# Mutating an antibody Fv against a Leptospiraceae polymer-forming cytoskeletal protein

Target sequence: MYESKKFTKLGKSLTISDNQITVDEDLFIDCNVNASRIEANNKTIVIGENATVTGEIHGRVVQIIGKLTGNVNADHLIQIEETAELHGDVAAPLIKLASRCRFYGQINYT

Starting Fv: VH: QVQLQQSGAELMKPGASVKISCKATGYDILLSYMEWVKQRPGHGLEWIGEIDPSTGDTNYNEKFKGKATFTADTSSNTAYMQLSSLTSEDSAVYYCARVSKDYRNQPPYWGQGTSVTVSS VL: DIKMTQSPSSMYASLGERVTITCKASQDVDDYLSWFQQKPGKSPKTLIYRITELADGVPSRFSGSGSGQDYSLTISSLEYEDMGIYYCLQSYSKHSTFGSGTKLEIK

The predicted pose of the binder on its target:
């Protein structure tokens, strides 16, 4: 029997409607994406090192390794990695910034 | 640097339960899956299943449903596996392994193993 | 589950010999294929991930190749420290699966 992939790279749970991306599984983005909103319902979004992403980001956990322009809301944790460049505000109960990350915005602990 | 420190060896009686811990340092367990692997003496590696600590969601190999139970405590950065109703077939070394959600950039990391011996 | 067929189950080889171990997956596993080495009494050690990527500290005599359903681990020139059991693992699907292992002995 054919087994489905553990992560989505624009997979079967991806919904594109009115410049929005919604998935019901962990989402790894490692390409350039220009959207108004990217949402992983109760799941993790990883903005990979080769990604330049524009849009409003929402997930349970959001990990930023690459470049993002837009606001980030996470229900649990936002992790901004050393290599990241983020332009926008972040909101989550836990927010962790690596030394030397390039972050330009406000931090809102929720 | 990622490190996974497992709890020590256990000598157990048939019918008992045991809980093995796997404490992570060098990363936040909310960012990864924690997987569990069984190895009986003289046998290969057998995937038991995994937990996503960020959601509490679990996936079990069908063979281990009802035998293994995974939990995680994000405040202590520690994952747990409980084995119930122990028999001699459960005598093995058990490993935890960290598997990142950024699958392209990080190799799996293994704990040192926990020996469980079930004797009458 | 995705079945991983690993061969040979055991082998003898001489120092300096080129050794190849194979895994065949029951379906395409993209690049979610790893190789591990296990020495007696030790935990497994990752050798290769994403088919071809050497893990840190792994000697360059180890290499991985393959695509689709057919994957190989090669040791270009066998050394004494390479004795042990080798496993492949697919982590493409929700339920990861190991190959059955290859015991490598030096004659």
């Amino acid at each position: 029997m054919y087994e489905s992939k553990k992560f989505t790279k624009l997979g079967k749970s991806l919904t594109i409607s009115d410049n929005q991306i919604t998935v019901d599984e962990d989402l790894f983005i490692d390409c350039n994406v220009n959207a108004s909103r990217i949402e992983a319902n109760n799941k993790t979004i990883v903005i990979g090192e080769n990604a330049t992403v524009t849009g409003e980001i929402h997930g349970r956990v959001v990990q930023i390794i690459g470049k993002l322009t837009g606001n980030v809301n996470a229900d649990h944790l936002i992790q901004i990695e050393e290599t990241a460049e983020l332009h926008g505000d972040v909101a989550a109960p836990l927010i962790k910034l690596a030394s030397r990350c390039r972050f330009y915005g406000q931090i809102n602990y929720t | 640097q990622v490190q996974l420190q497992q709890s020590g060896a256990e000598l157990m009686k048939p019918g008992a339960s045991v809980k093995i811990s796997c404490k992570a340092t060098g990363y936040d367990i909310l960012l990864s899956y924690m997987e569990w692997v069984k190895q009986r003496p003289g046998h290969g590696l057998e995937w038991i299943g995994e937990i996503d600590p960020s959601t509490g969601d679990t996936n079990y190999n069908e063979k281990f449903k009802g035998k293994a139970t995974f939990t995680a405590d994000t405040s202590s950065n520690t994952a747990y596996m409980q084995l119930s109703s122990l028999t001699s077939e459960d005598s093995a070394v058990y490993y935890c392994a960290r598997v990142s959600k950024d699958y392209r950039n990080q190799p799996p990391y293994w704990g040192q193993g926990t020996s469980v011996t079930v004797s009458s | 589950d995705i079945k991983m067929t690993q061969s040979p189950s055991s082998m003898y080889a001489s120092l300096g010999e080129r050794v190849t171990i194979t895994c065949k997956a029951s379906q395409d596993v993209d690049d979610y294929l790893s190789w591990f080495q296990q020495k007696p009494g030790k935990s497994p050690k990752t050798l290769i991930y994403r088919i071809t990527e050497l893990a840190d500290g792994v000697p360059s005599r180890f290499s991985g190749s393959g695509s689709g359903q057919d994957y190989s681990l090669t040791i270009s020139s066998l050394e004494y420290e390479d004795m042990g059991i080798y496993y492949c693992l697919q982590s493409y699907s929700k339920h990861s699966t190991f190959g059955s292992g290859t015991k490598l002995e030096i004659k």

The site on this bacterial cytoskeletal protein combined a charged N-terminal stretch (Y2 to F7), the polar residues D26, D30, K43 and R60, and a strand surface that included F28, T44, Q63, L77 and Q79. Binder residues are labelled VH or VL, unlabelled residues belong to the target, and numbering runs sequentially along each chain.

All structures and outcomes here came from a structural model and remain unverified by experiment. Each candidate was built on, and compared with, the baseline, meaning the best design up to that point.

## Contacts around the N-terminus and R60

What VL Y92I did, basically, was reduce predicted binding. The CDR-L3 tyrosine had rested against S4 and K5, with a hydrogen bond between its backbone and that of K6. Isoleucine gave no reliable pose; its branching close to the backbone may have suited this loop poorly.

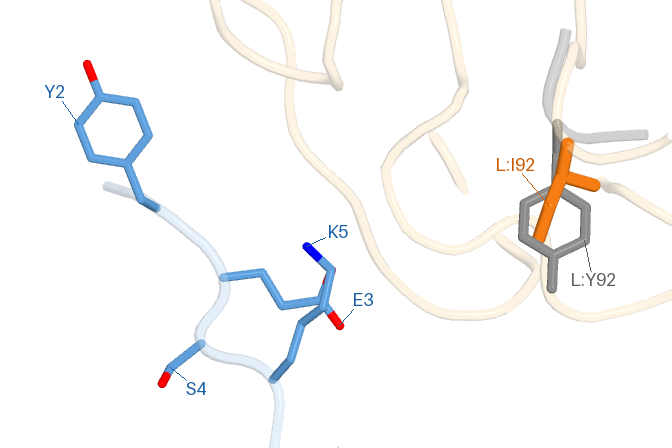
VL Y92I beside target Y2, E3, S4 and K5, with the old side chain in gray, the new one in orange and target residues in blue. Throughout, dashed lines are the polar contacts of just the one model drawn; the description keeps to bonds found in a majority of the models.

Consequence of VH S54Q: greatly weakened binding in the model. The CDR-H2 serine had formed a backbone hydrogen bond with R60, and with glutamine the complex could not be placed with confidence. A backbone contact needs a close approach, which the longer side chain may have obstructed.

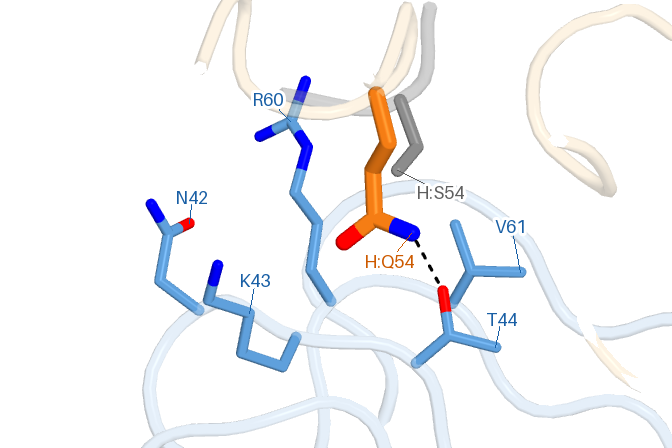
VH S54Q with target N42, K43, T44, R60 and V61.

What VH Y33V produced, where the target was concerned, was much weaker predicted binding. This CDR-H1 tyrosine had lain against K6 and F7 and hydrogen-bonded to D26. The variant's pose was uncertain, but valine has neither the reach nor the hydroxyl for those contacts, which probably explained the loss.

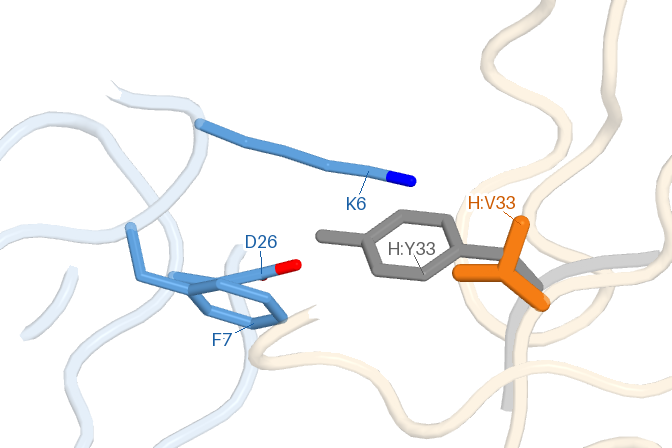
VH Y33V, laid onto the earlier design's pose, with target K6, F7 and D26.

## CDR-H3 and the flanking loops

What VH D102N did was boost predicted binding greatly, and it became the baseline. The CDR-H3 aspartate had touched F28 and I65. Asparagine kept only the I65 contact, while VH N105 gained a hydrogen bond to E49. The likely benefit was the removal, with little change in size, of a charge that sat against hydrophobic residues in an otherwise acidic neighbourhood.

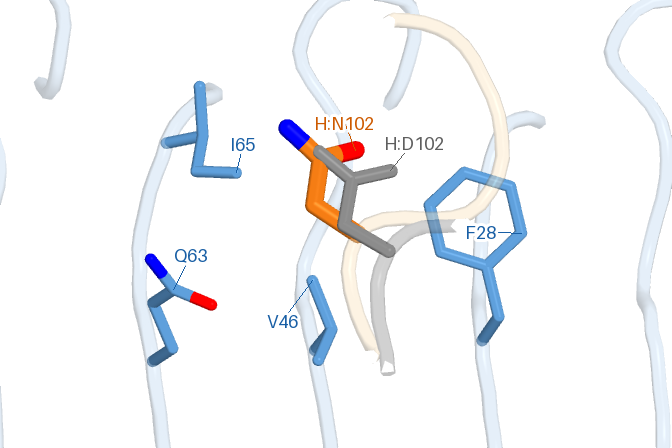
VH D102N with target F28, V46, Q63 and I65.

Consequence of VL Y32K: sharply weakened binding in the prediction. The baseline's CDR-L1 tyrosine had leaned on F7, and the lysine variant had no dependable pose. Another positive charge near the lysine-rich N-terminus may have been unwelcome, though the contacts did not establish a cause.

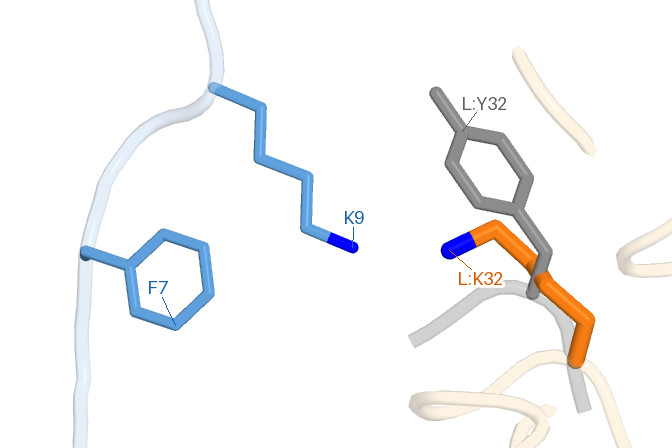
VL Y32K with target F7 and K9.

What VH L30M produced was essentially unaltered modelled binding, and leucine was kept. The CDR-H1 leucine had contacted H76 and L77, whereas methionine reached only L77. A hydrophobic side chain against L77 appeared to be enough.

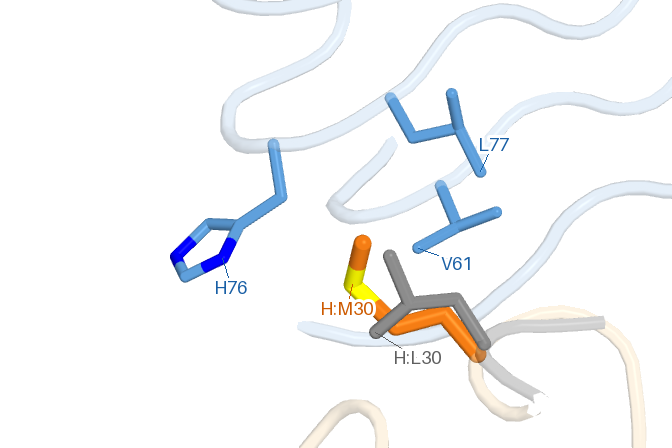
VH L30M with target V61, H76 and L77.

What VH N102Q did, basically, was cut predicted binding severely. Glutamine kept the I65 contact and added F28, but the salt bridge from VH R104 to D30 and the hydrogen bond from VH N105 to E49 both disappeared. Both amides are neutral, so the extra methylene presumably displaced the loop, costing more than the added contact was worth.

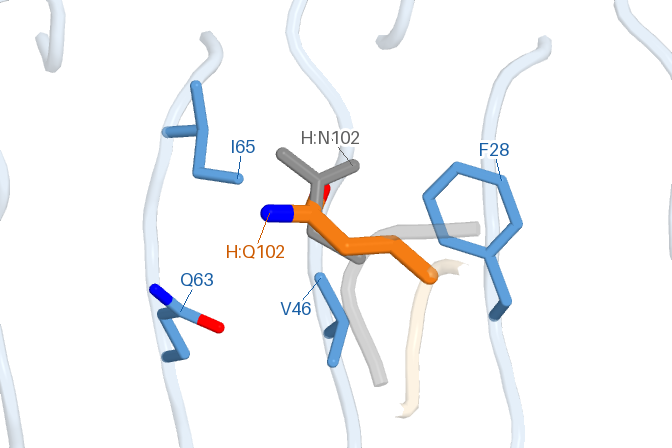
VH N102Q with target F28, V46, Q63 and I65.

Consequence of VH N105E: much weakened computed binding. Asparagine had hydrogen-bonded to E49. Glutamate touched E49 and bonded to its backbone, but brought a negative charge close to both D30 and E49, making repulsion the probable cause. Nearby, VH N102 gained contact with F28 while VH Y103 lost it.

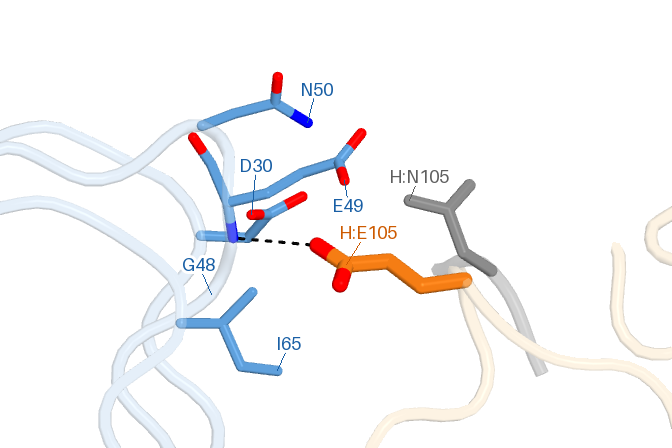
VH N105E with target D30, G48, E49, N50 and I65.

What VH R104T, VL Y32R and VL K94Y together produced was roughly unaltered predicted binding, and none was carried forward. VH R104 had contacted F28, D30 and E49, forming a salt bridge with D30 but sitting near the like-charged K12; threonine retained only F28. VL R32 touched F7 as tyrosine had, so a positive residue was tolerable there in this combination. VL Y94 kept the lysine's contact with K6 and added a hydrogen bond to its backbone, while VL Y92 lost S4. Gains and losses may have cancelled.

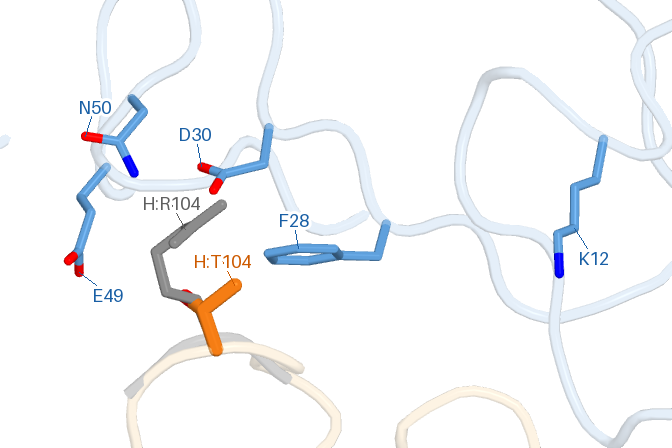
VH R104T with target K12, F28, D30, E49 and N50.

What VH S100A did was reduce modelled binding by a wide margin. Neither serine nor alanine had a persistent target contact, so the interface offered no explanation. The hydroxyl may have helped to hold CDR-H3 in shape.

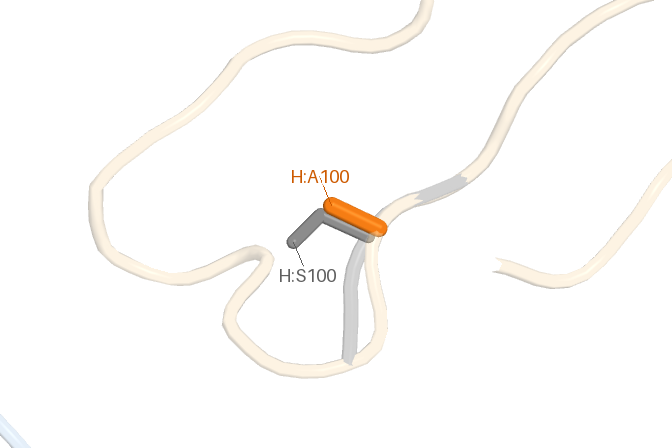
VH S100A, with no target residue close enough to be drawn.

## The N-terminal lysines and the strand surface

Consequence of VH Q106R, VL Y32E and VL K94I together: strengthened predicted binding, and all three entered the baseline. VH Q106 had made no steady contact, and arginine sat near the like-charged K6. VL E32 gave up the tyrosine's contact with F7, and VL I94 only grazed S4 where lysine had touched K6. VH Y103 gained a hydrogen bond to K9, and VH N105 lost its bond to E49. A less positive VL may have suited the target's lysines, but no single mutation could be credited.

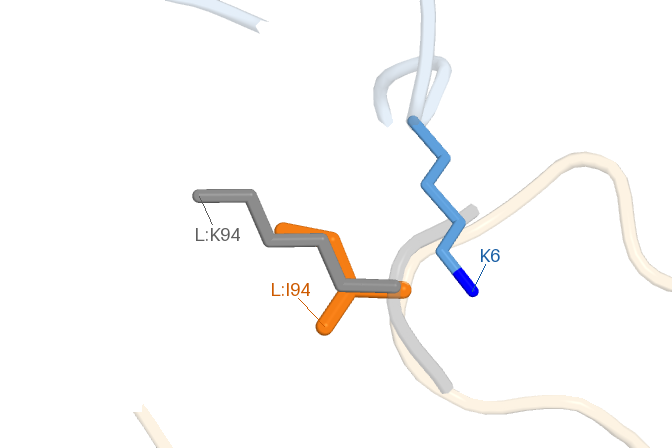
VL K94I with target K6.

What VH L31F, VH Y33F and VH D57S together produced was far weaker computed binding, with no trustworthy pose. VH L31 had nestled against Q63, L77 and Q79, VH Y33 had touched F7 and hydrogen-bonded to D26, and VH D57 had formed a salt bridge with K43. The mutations enlarged the first residue, removed the second's hydroxyl and neutralised the third. Any of these could have been responsible.

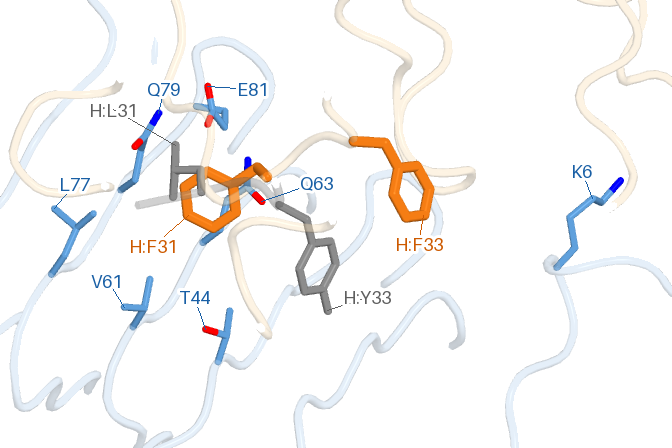
VH L31F and VH Y33F with target K6, T44, V61, Q63, L77, Q79 and E81.

What VL S91L did, basically, was boost predicted binding, and it joined the baseline. The CDR-L3 serine had only brushed K6, and leucine made no lasting target contact. VH R106 was no longer near K6, but the salt bridge from VH E35 to K6 and the hydrogen bond from VL Q27 to the E3 backbone were also lost. These changes did not clearly explain the gain; leucine may have acted through packing within the Fv.

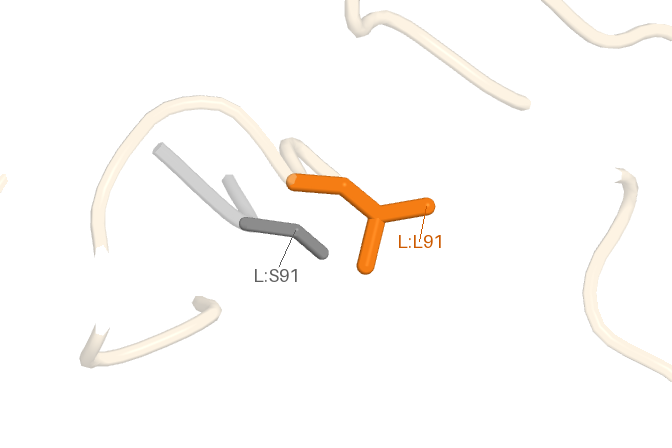
VL S91L, with no target residue near enough to be shown.

Consequence of VH L31E: greatly weakened binding in the model. Leucine had fitted against Q63, L77 and Q79, and the glutamate variant yielded no credible pose. A carboxylate was probably costly to bury against L77, particularly with the acidic E81 nearby.

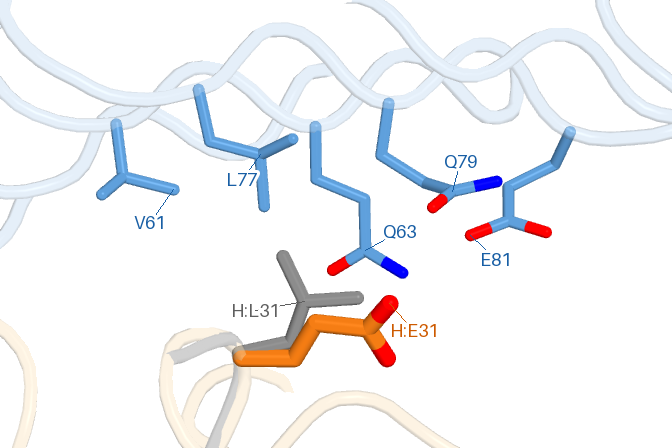
VH L31E, laid onto the earlier design's pose, with target V61, Q63, L77, Q79 and E81.

What VL Y92G produced was much the same predicted binding, and tyrosine stayed. The ring had touched K5, while glycine made no stable contact. The ring therefore seemed dispensable on this baseline, and the earlier isoleucine result may have reflected that residue's shape or the different background.

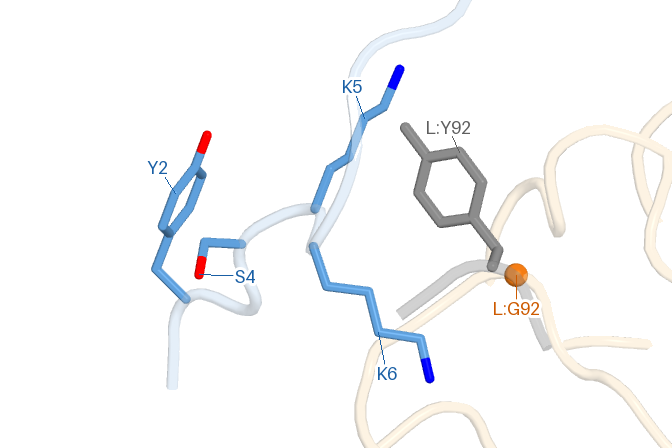
VL Y92G with target Y2, S4, K5 and K6.

## The resulting interface

The best design carried VH D102N and Q106R with VL Y32E, S91L and K94I. It had a confidently modelled interface and was predicted to bind far better than the starting Fv.

Its sequence: VH: QVQLQQSGAELMKPGASVKISCKATGYDILLSYMEWVKQRPGHGLEWIGEIDPSTGDTNYNEKFKGKATFTADTSSNTAYMQLSSLTSEDSAVYYCARVSKNYRNRPPYWGQGTSVTVSS VL: DIKMTQSPSSMYASLGERVTITCKASQDVDDELSWFQQKPGKSPKTLIYRITELADGVPSRFSGSGSGQDYSLTISSLEYEDMGIYYCLQLYSIHSTFGSGTKLEIK

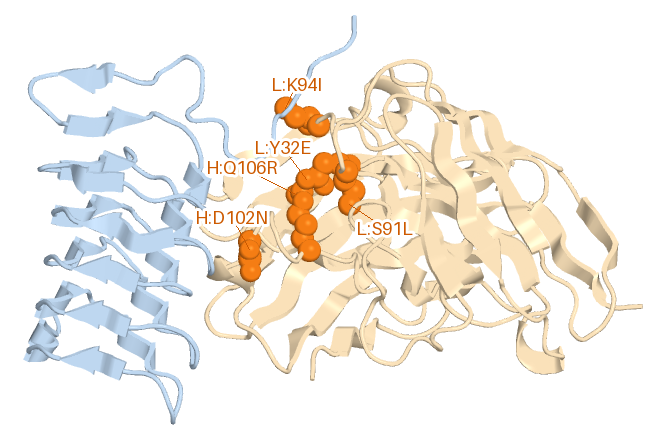
The whole final complex, with the target in pale blue, the binder in pale orange and side chains that differ from the start as orange spheres.

The predictions favored an interface carried mainly by VH. On the strand surface they favored hydrophobic side chains: leucine at VH 31 against Q63, L77 and Q79, and leucine or methionine at VH 30. They also favored tyrosine at VH 33 to reach D26, a small residue at VH 54 beside R60, and a short neutral amide at VH 102 against I65. VH Y103 lay against F7 and F28, and salt bridges joined VH D28 to K96, VH D57 to K43, VH K101 to D26 and VH R104 to D30, though none of these was tested alone.

VL was more adaptable, with leucine favored at 91, and glutamate at 32 and isoleucine at 94 supported only in combination with VH R106. The predictions argued against acidic residues at VH 31, 102 and 105, longer side chains at VH 54 and 102, and valine at VH 33. As single mutations, VL Y32K and VL Y92I were also disfavored, as was removing the hydroxyl of VH S100, even though that residue made no steady contact with the target.